# Designing a nanobody against DNA-deoxyinosine glycosylase

The target is DNA-deoxyinosine glycosylase from Gammaproteobacteria.

Target sequence: MAHVRGFPPISRPDARLLILGSMPSRESLARQQYYAHPRNGFWPILTALLEIDADSYAGRTAQVVRRGVAIWDVLQACYRSGSLDSAIDERSIVANDFPGFYRRHPRIRRVFFNGAKAESVYRRHVLPVLSGRAAGLPLQRLPSTSPAHAGMSLERKTAAWGDILPHLLVPGDDTR

Starting nanobody (both chains are numbered sequentially, with no antibody scheme): EVQLVESGGGLVQAGGSLRLSCVASGITISKKQMAWYRQPPGNERDWVATIVRSLIFYADSVKGRFTVSRDNAKNTLYLQMNSLEPEDTATYYCWDLKGEIWGQGTLVTVSS

Modelled complex:
Amino acid sequence: MAHVRGFPPISRPDARLLILGSMPSRESLARQQYYAHPRNGFWPILTALLEIDADSYAGRTAQVVRRGVAIWDVLQACYRSGSLDSAIDERSIVANDFPGFYRRHPRIRRVFFNGAKAESVYRRHVLPVLSGRAAGLPLQRLPSTSPAHAGMSLERKTAAWGDILPHLLVPGDDTR
Amino acid sequence: EVQLVESGGGLVQAGGSLRLSCVASGITISKKQMAWYRQPPGNERDWVATIVRSLIFYADSVKGRFTVSRDNAKNTLYLQMNSLEPEDTATYYCWDLKGEIWGQGTLVTVSS
Repeated sequence: MAHVRGFPPISRPDARLLILGSMPSRESLARQQYYAHPRNGFWPILTALLEIDADSYAGRTAQVVRRGVAIWDVLQACYRSGSLDSAIDERSIVANDFPGFYRRHPRIRRVFFNGAKAESVYRRHVLPVLSGRAAGLPLQRLPSTSPAHAGMSLERKTAAWGDILPHLLVPGDDTR
Repeated sequence: EVQLVESGGGLVQAGGSLRLSCVASGITISKKQMAWYRQPPGNERDWVATIVRSLIFYADSVKGRFTVSRDNAKNTLYLQMNSLEPEDTATYYCWDLKGEIWGQGTLVTVSS
């Protein structure tokens, strides 16, 4: 049984949407990078949708936040028996400080979940402690980018992930 | 260097149709994410549609009525607008995501 801790969010205060996973994978923890597994569809999908042209992780995250996208996970900490994320001990879950996060990101309009686990733990552990605007944010599940979610092609996942497009920050619109 | 020139706007009765064109120079639109936005009078720009390679995404308010296409040989992006409603009244812009450049736009006025 191992104690697992997540990462800080990747965001700017002007973020317009939030993308949430549940907890970093083993590969992501080892590299200290979101969605680091070579077969995870997250970066290929966002690269296509946002026209990211950076090869480095730092370059990709810089372009993501410029478009108003914040990246985080629901869980700050948990215990996990074995090597699989599905083995999370539900009683050990500590969610991240979402009330504080939403105060620091007042322009978030919508929350997207990368897969079913992220949605379920958010609804169970985060929604009950939210109030006001944050409690009323629209929530939407997207198909998981995990390589374990093999039943849907990358092209079909990219099409489904296109639902983020209406919520992006349009560079130069307000700050020219 | 990049230039986007919109045309095809005008006055049309509700229920009518218009086709907007966006001629691009300085970029090759077949290799880019291209989008249509619109700005209603006195309001901020709203997203209308985006084309990424063969994938096309539409705002819910226009889905089923508007169609995006492109002619790569002419380096031109199109917006076919059918079943127009007064709420579609706006200045329409095409947009290159990476270029961050807006043209003058083309005004569409839909009368009741």

Every structure and outcome here comes from computational prediction, and none from measurement.

## Round 1: V52S

Q: In the binder's CDR2, V52 only grazes target A48. What does serine do there?

A: Predicted affinity falls, and the starting design remains the reference. S52 hydrogen-bonds to the backbone of A48, but binder K32 loses its salt bridge to target E51. The new bond may not make up for that loss.

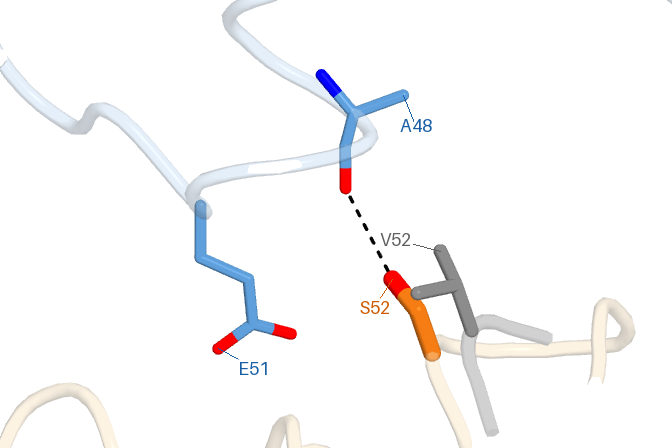
V52S near target A48 and E51, with the old side chain gray, the new one orange and target residues blue. Here and below, any dashes link polar atoms that lie close in one sampled model; the description keeps to bonds found in a majority of the models.

## Round 2: F57M + D96L

Q: F57 in CDR2 rests against target L49, A159, G162 and L165, while D96 in CDR3 lies near the similarly charged target E51. What if they become methionine and leucine?

A: The pair is expected to make a much weaker binder, with no reliable placement on the target. Losing the aromatic ring may outweigh any relief of charge repulsion, though the two effects cannot be separated.

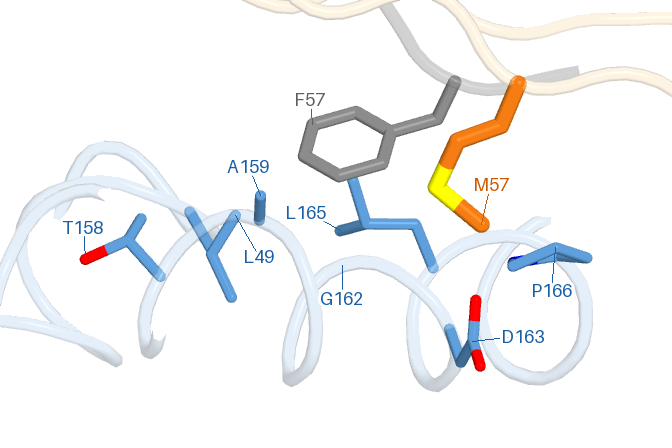
F57M among target L49, A159, G162 and L165.

## Round 3: K31R + K98I

Q: K31 in CDR1 brushes target E51. K98 in CDR3 lies against E51, forms a salt bridge with target D53 and hydrogen-bonds to target Q63. How do arginine and isoleucine compare?

A: Predicted affinity falls sharply, and the binder's position becomes uncertain. Arginine keeps its charge, whereas isoleucine can form neither of K98's polar links, so K98I is the likelier cause, though it is not tested alone.

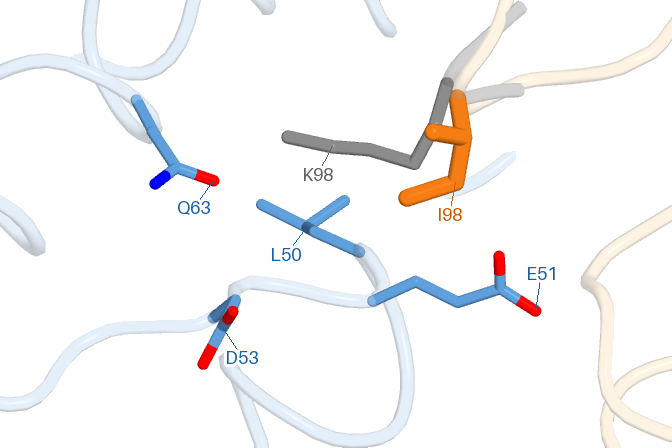
K98I beside target L50, E51, D53 and Q63.

## Round 4: L55Y + F57W

Q: In CDR2, L55 contacts target T158 and A159, and F57 covers the adjoining patch around target L165. What happens with tyrosine and tryptophan?

A: The modelled interface deteriorates badly, leaving no dependable arrangement. Two enlarged side chains may crowd the target's helices, but either could be responsible.

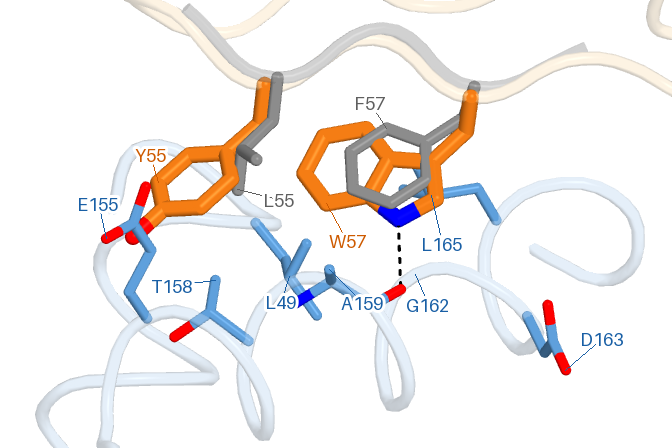
L55Y + F57W facing target L49, T158, A159, G162 and L165.

## Round 5: G99S

Q: G99 in CDR3 makes no lasting contact with the target. What follows from serine here?

A: Predicted affinity rises, and G99S joins the reference. S99 makes no lasting contact either, but binder W102 gains a hydrogen bond to the backbone of target P171. Serine is less flexible than glycine and may steady the loop.

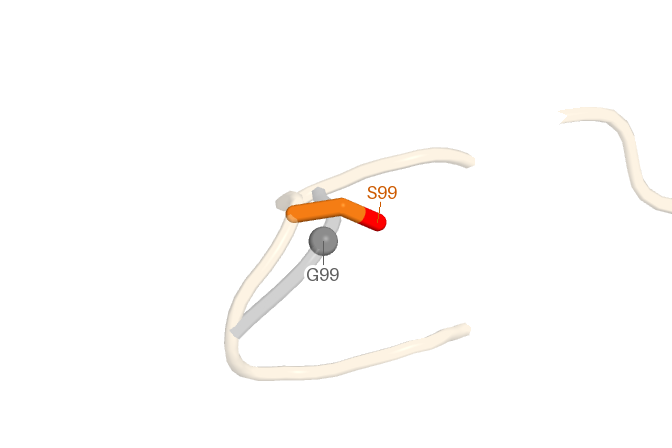
G99S, with no target residue close enough to be drawn.

## Round 6: Q33F

Q: Q33 in CDR1 hydrogen-bonds through its backbone to target E51. What does phenylalanine change?

A: This design is expected to be a stronger binder and becomes the reference, carrying G99S + Q33F. The backbone bond survives, and F33 settles against target L49, E51 and L165. Its ring probably covers hydrophobic surface that polar glutamine leaves unused.

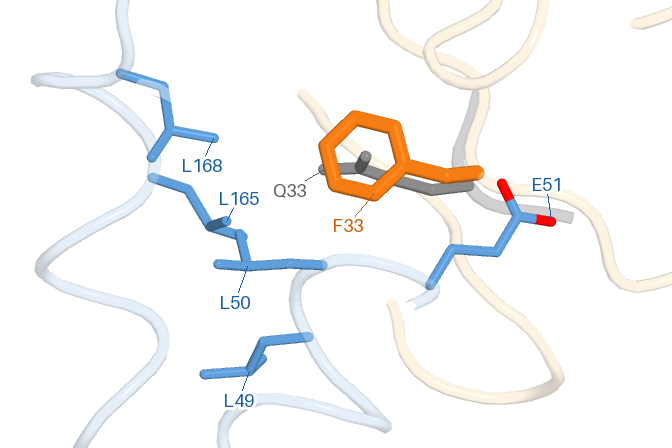
Q33F beside target L49, E51, L165 and L168.

## Round 7: L97F

Q: L97 in CDR3 now leans on target R67 and hydrogen-bonds to it through its backbone. How does phenylalanine fare?

A: Predicted affinity falls steeply. F97 touches target L50 and R67, but without the backbone bond. Binder W95 shifts from target V170 and P171 to L169, and binder E100 loses its salt bridge to target R66. The ring seems to push CDR3 out of place.

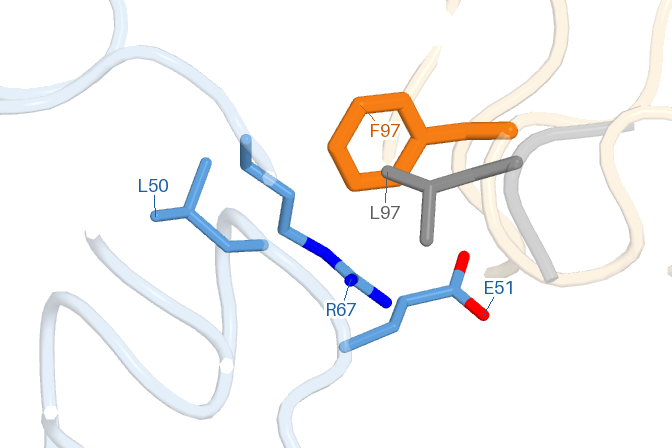
L97F near target L50, E51 and R67.

## Round 8: L55T

Q: In the current reference, binder L55 makes only glancing contact with target T158. What is the effect of threonine?

A: The result is expected to be a far weaker binder. T55 has no persistent target contact. So small a contact change hardly explains the drop, although a shorter, β-branched residue could alter the shape of CDR2.

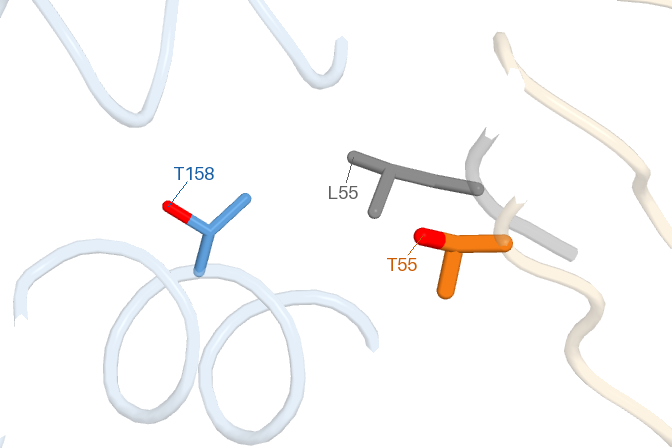
L55T beside target T158.

## Round 9: L97P

Q: Binder L97 meets target R67 with both side chain and backbone. What does proline do in its place?

A: The modelled interface deteriorates. P97 still touches R67, but the backbone bond is gone, and binder E100 loses its salt bridges to target R66 and R67 and its contact with P171. Proline lacks a backbone NH and restricts the chain, which may reshape the loop.

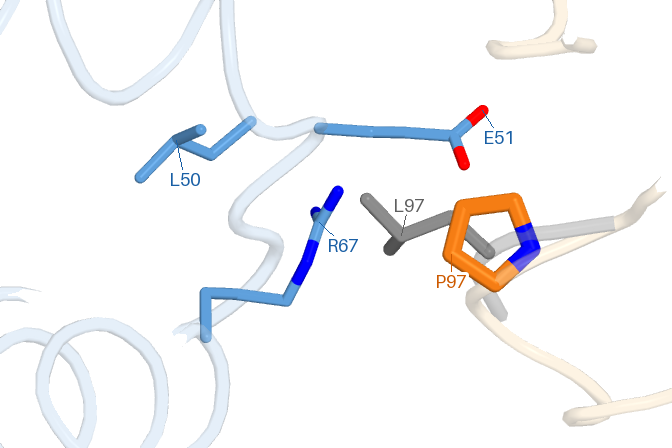
L97P near target L50, E51 and R67.

## Round 10: F33L + E100L

Q: Binder F33 contacts target L49, E51 and L165. E100 in CDR3 pairs with target R66 and R67 and touches P171. What if both become leucine?

A: There is a large fall in predicted affinity. L33 retains only its contact and backbone bond with E51, L100 keeps only P171, and binder L97 loses its backbone bond to R67. Hydrophobic coverage and charge pairing vanish together, and both may contribute.

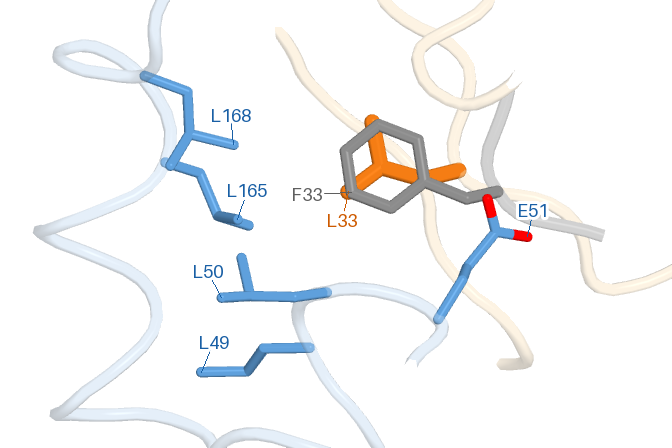
F33L beside target L49, E51, L165 and L168.

## Round 11: K32L + F57L

Q: K32 in CDR1 now just skims target E51, while binder F57 still covers target L49, A159, G162 and L165. How does leucine serve at both positions?

A: Predicted affinity falls heavily, and no trustworthy complex emerges. Removing a positive charge near E51 could matter, as could losing the flat ring, and this pair cannot distinguish them.

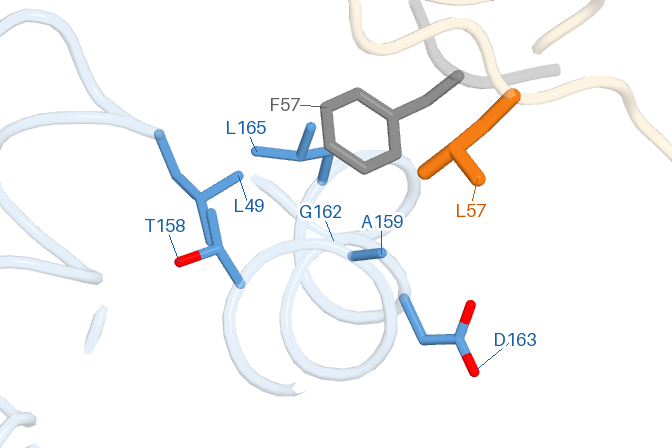
F57L among target L49, A159, G162 and L165.

## Round 12: F57Y

Q: Tyrosine adds a hydroxyl to binder F57, which sits against target L49, A159, G162 and L165. What comes of it?

A: The variant is expected to be a weaker binder. Y57 hydrogen-bonds to the backbone of A159 and keeps G162 and L165, but loses L49. Binder F33 also leaves L49, and binder T50 leaves L165. Accommodating the hydroxyl apparently loosens the hydrophobic cluster.

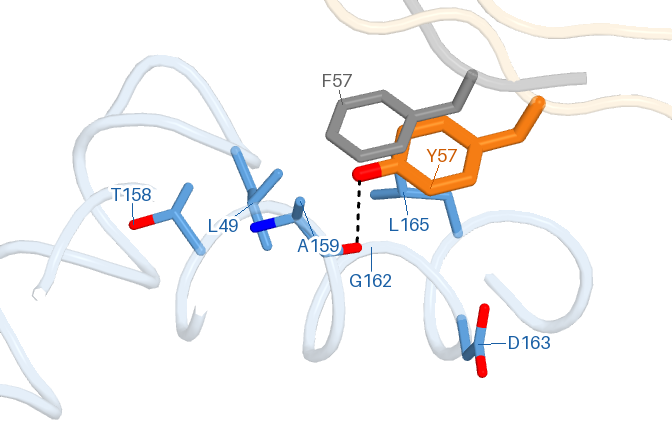
F57Y among target L49, A159, G162 and L165.

## Round 13: V52Y

Q: Binder V52 lightly touches target A48 and L49. What happens when it becomes tyrosine?

A: The modelled interface deteriorates severely, and the binder has no convincing placement. Taken with V52S, this suggests a confined site that suits a small nonpolar side chain.

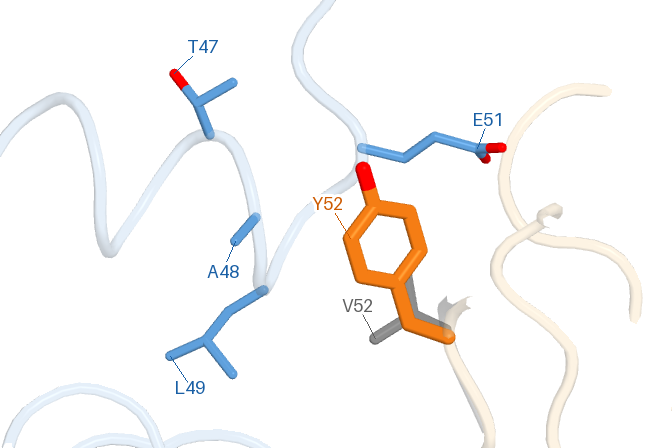
V52Y laid onto the earlier design's pose, near target T47, A48, L49 and E51.

## Round 14: W95R

Q: W95 in CDR3 lies against target V170 and P171. How does arginine compare?

A: Predicted affinity falls a long way, and the binding geometry is unresolved. A flexible, charged side chain is probably a poor substitute for a broad ring against these nonpolar residues.

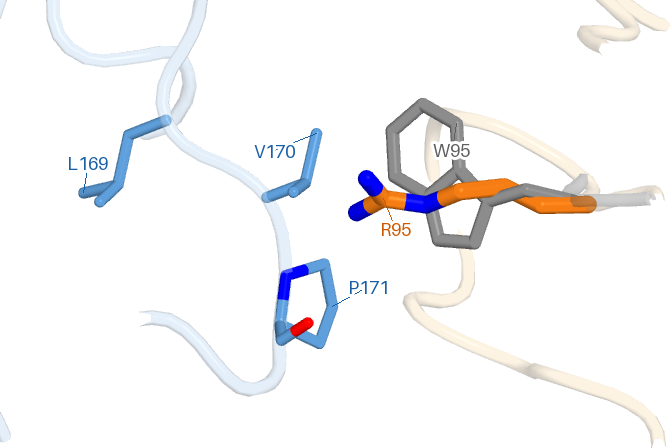
W95R laid onto the earlier design's pose, near target L169, V170 and P171.

## Round 15: L97Y

Q: What does tyrosine do in place of binder L97, which touches and hydrogen-bonds to target R67?

A: A much weaker binder is expected, and its contacts cannot be read reliably. As with phenylalanine and proline, a different shape here may disturb the fit of CDR3.

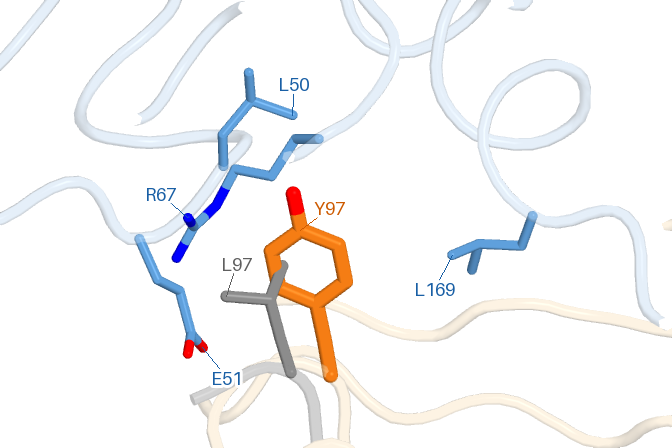
L97Y near target L50, E51, R67 and L169.

## Round 16: L55V

Q: Binder L55 sits at the edge of target T158. What about valine, also nonpolar but shorter?

A: Predicted affinity falls greatly. V55, like threonine, holds no steady contact, so polarity alone is unlikely to explain round 8. Leucine's reach or backbone preference may matter, but the contacts leave this open.

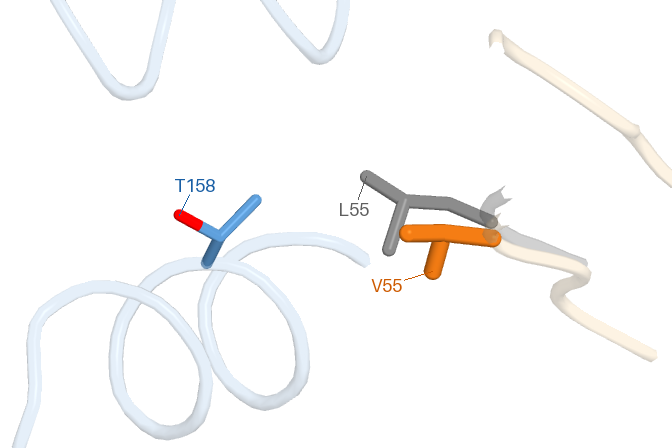
L55V beside target T158.

## Round 17: W95G

Q: Glycine removes the side chain with which binder W95 meets target V170 and P171. What results?

A: The modelled interface deteriorates drastically, with no credible docking position. Alongside W95R, this suggests that the ring supplies important packing and perhaps supports CDR3 itself.

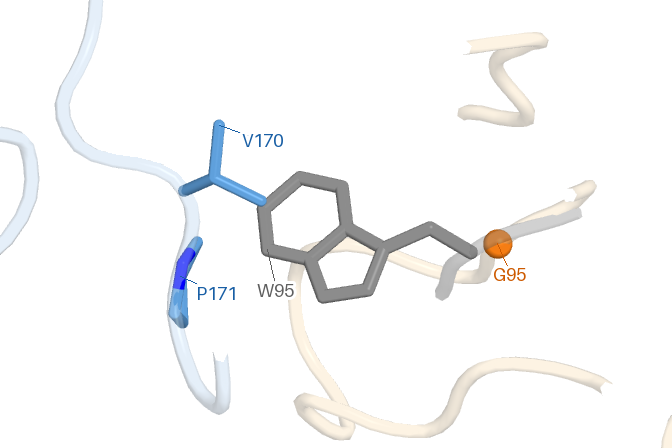
W95G beside target V170 and P171.

## Round 18: K31G + R53G

Q: K31 in CDR1 makes faint contact with target E51, as does R53 in CDR2 with target A48. What if both become glycine?

A: Predicted affinity rises, and both replacements enter the reference. Neither glycine keeps a regular target contact, so direct contacts do not explain the gain. Shedding two long, charged side chains may let the loops settle, but neither replacement can be credited alone.

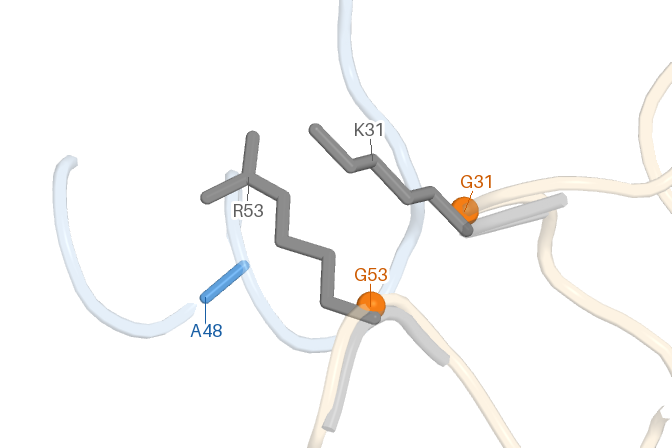
K31G + R53G, with target A48.

## The resulting design

The best design overall carries K31G + Q33F + R53G + G99S. It is expected to be a far stronger binder than the starting nanobody, and its interface is modelled with confidence.

Its sequence: EVQLVESGGGLVQAGGSLRLSCVASGITISGKFMAWYRQPPGNERDWVATIVGSLIFYADSVKGRFTVSRDNAKNTLYLQMNSLEPEDTATYYCWDLKSEIWGQGTLVTVSS

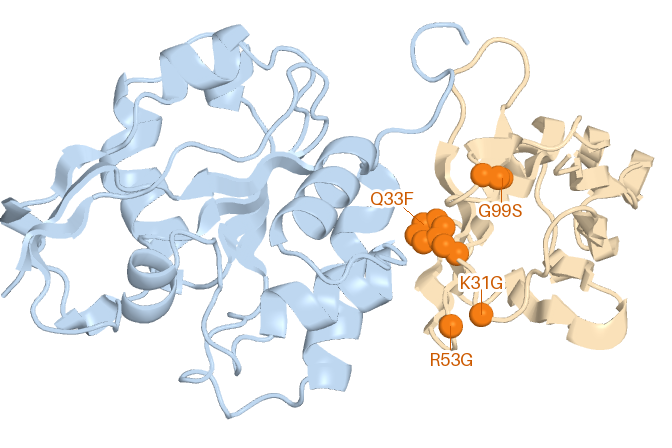
The whole final complex, with the target pale blue, the binder pale orange and side chains that differ from the start as orange spheres.

## What this target wants from a binder

The predictions favor hydrophobic coverage around target L49 and L165. Phenylalanine at binder positions 33 and 57 provides it, with binder W47 and T50 also meeting L165. Binder W95 and W102 offer broad rings to the target loop at V170 and P171.

They also favor complementary charges: binder K32 with target E51, binder K98 with target D53, and binder E100 with target R66 and R67. These three positions are changed only in paired replacements, so their individual worth is uncertain.

Shape appears to matter too. The models prefer leucine at binder 97, with its backbone bond to target R67, leucine at 55, valine at 52 and serine at 99, along with glycines at 31 and 53 as a pair.

They disfavor aromatic rings at binder 52 or 97, proline at 97, shorter β-branched residues at 55, and losing the ring at 95. Hydroxyls at 52 or 57 are also best avoided, since each gains a hydrogen bond while other contacts are lost.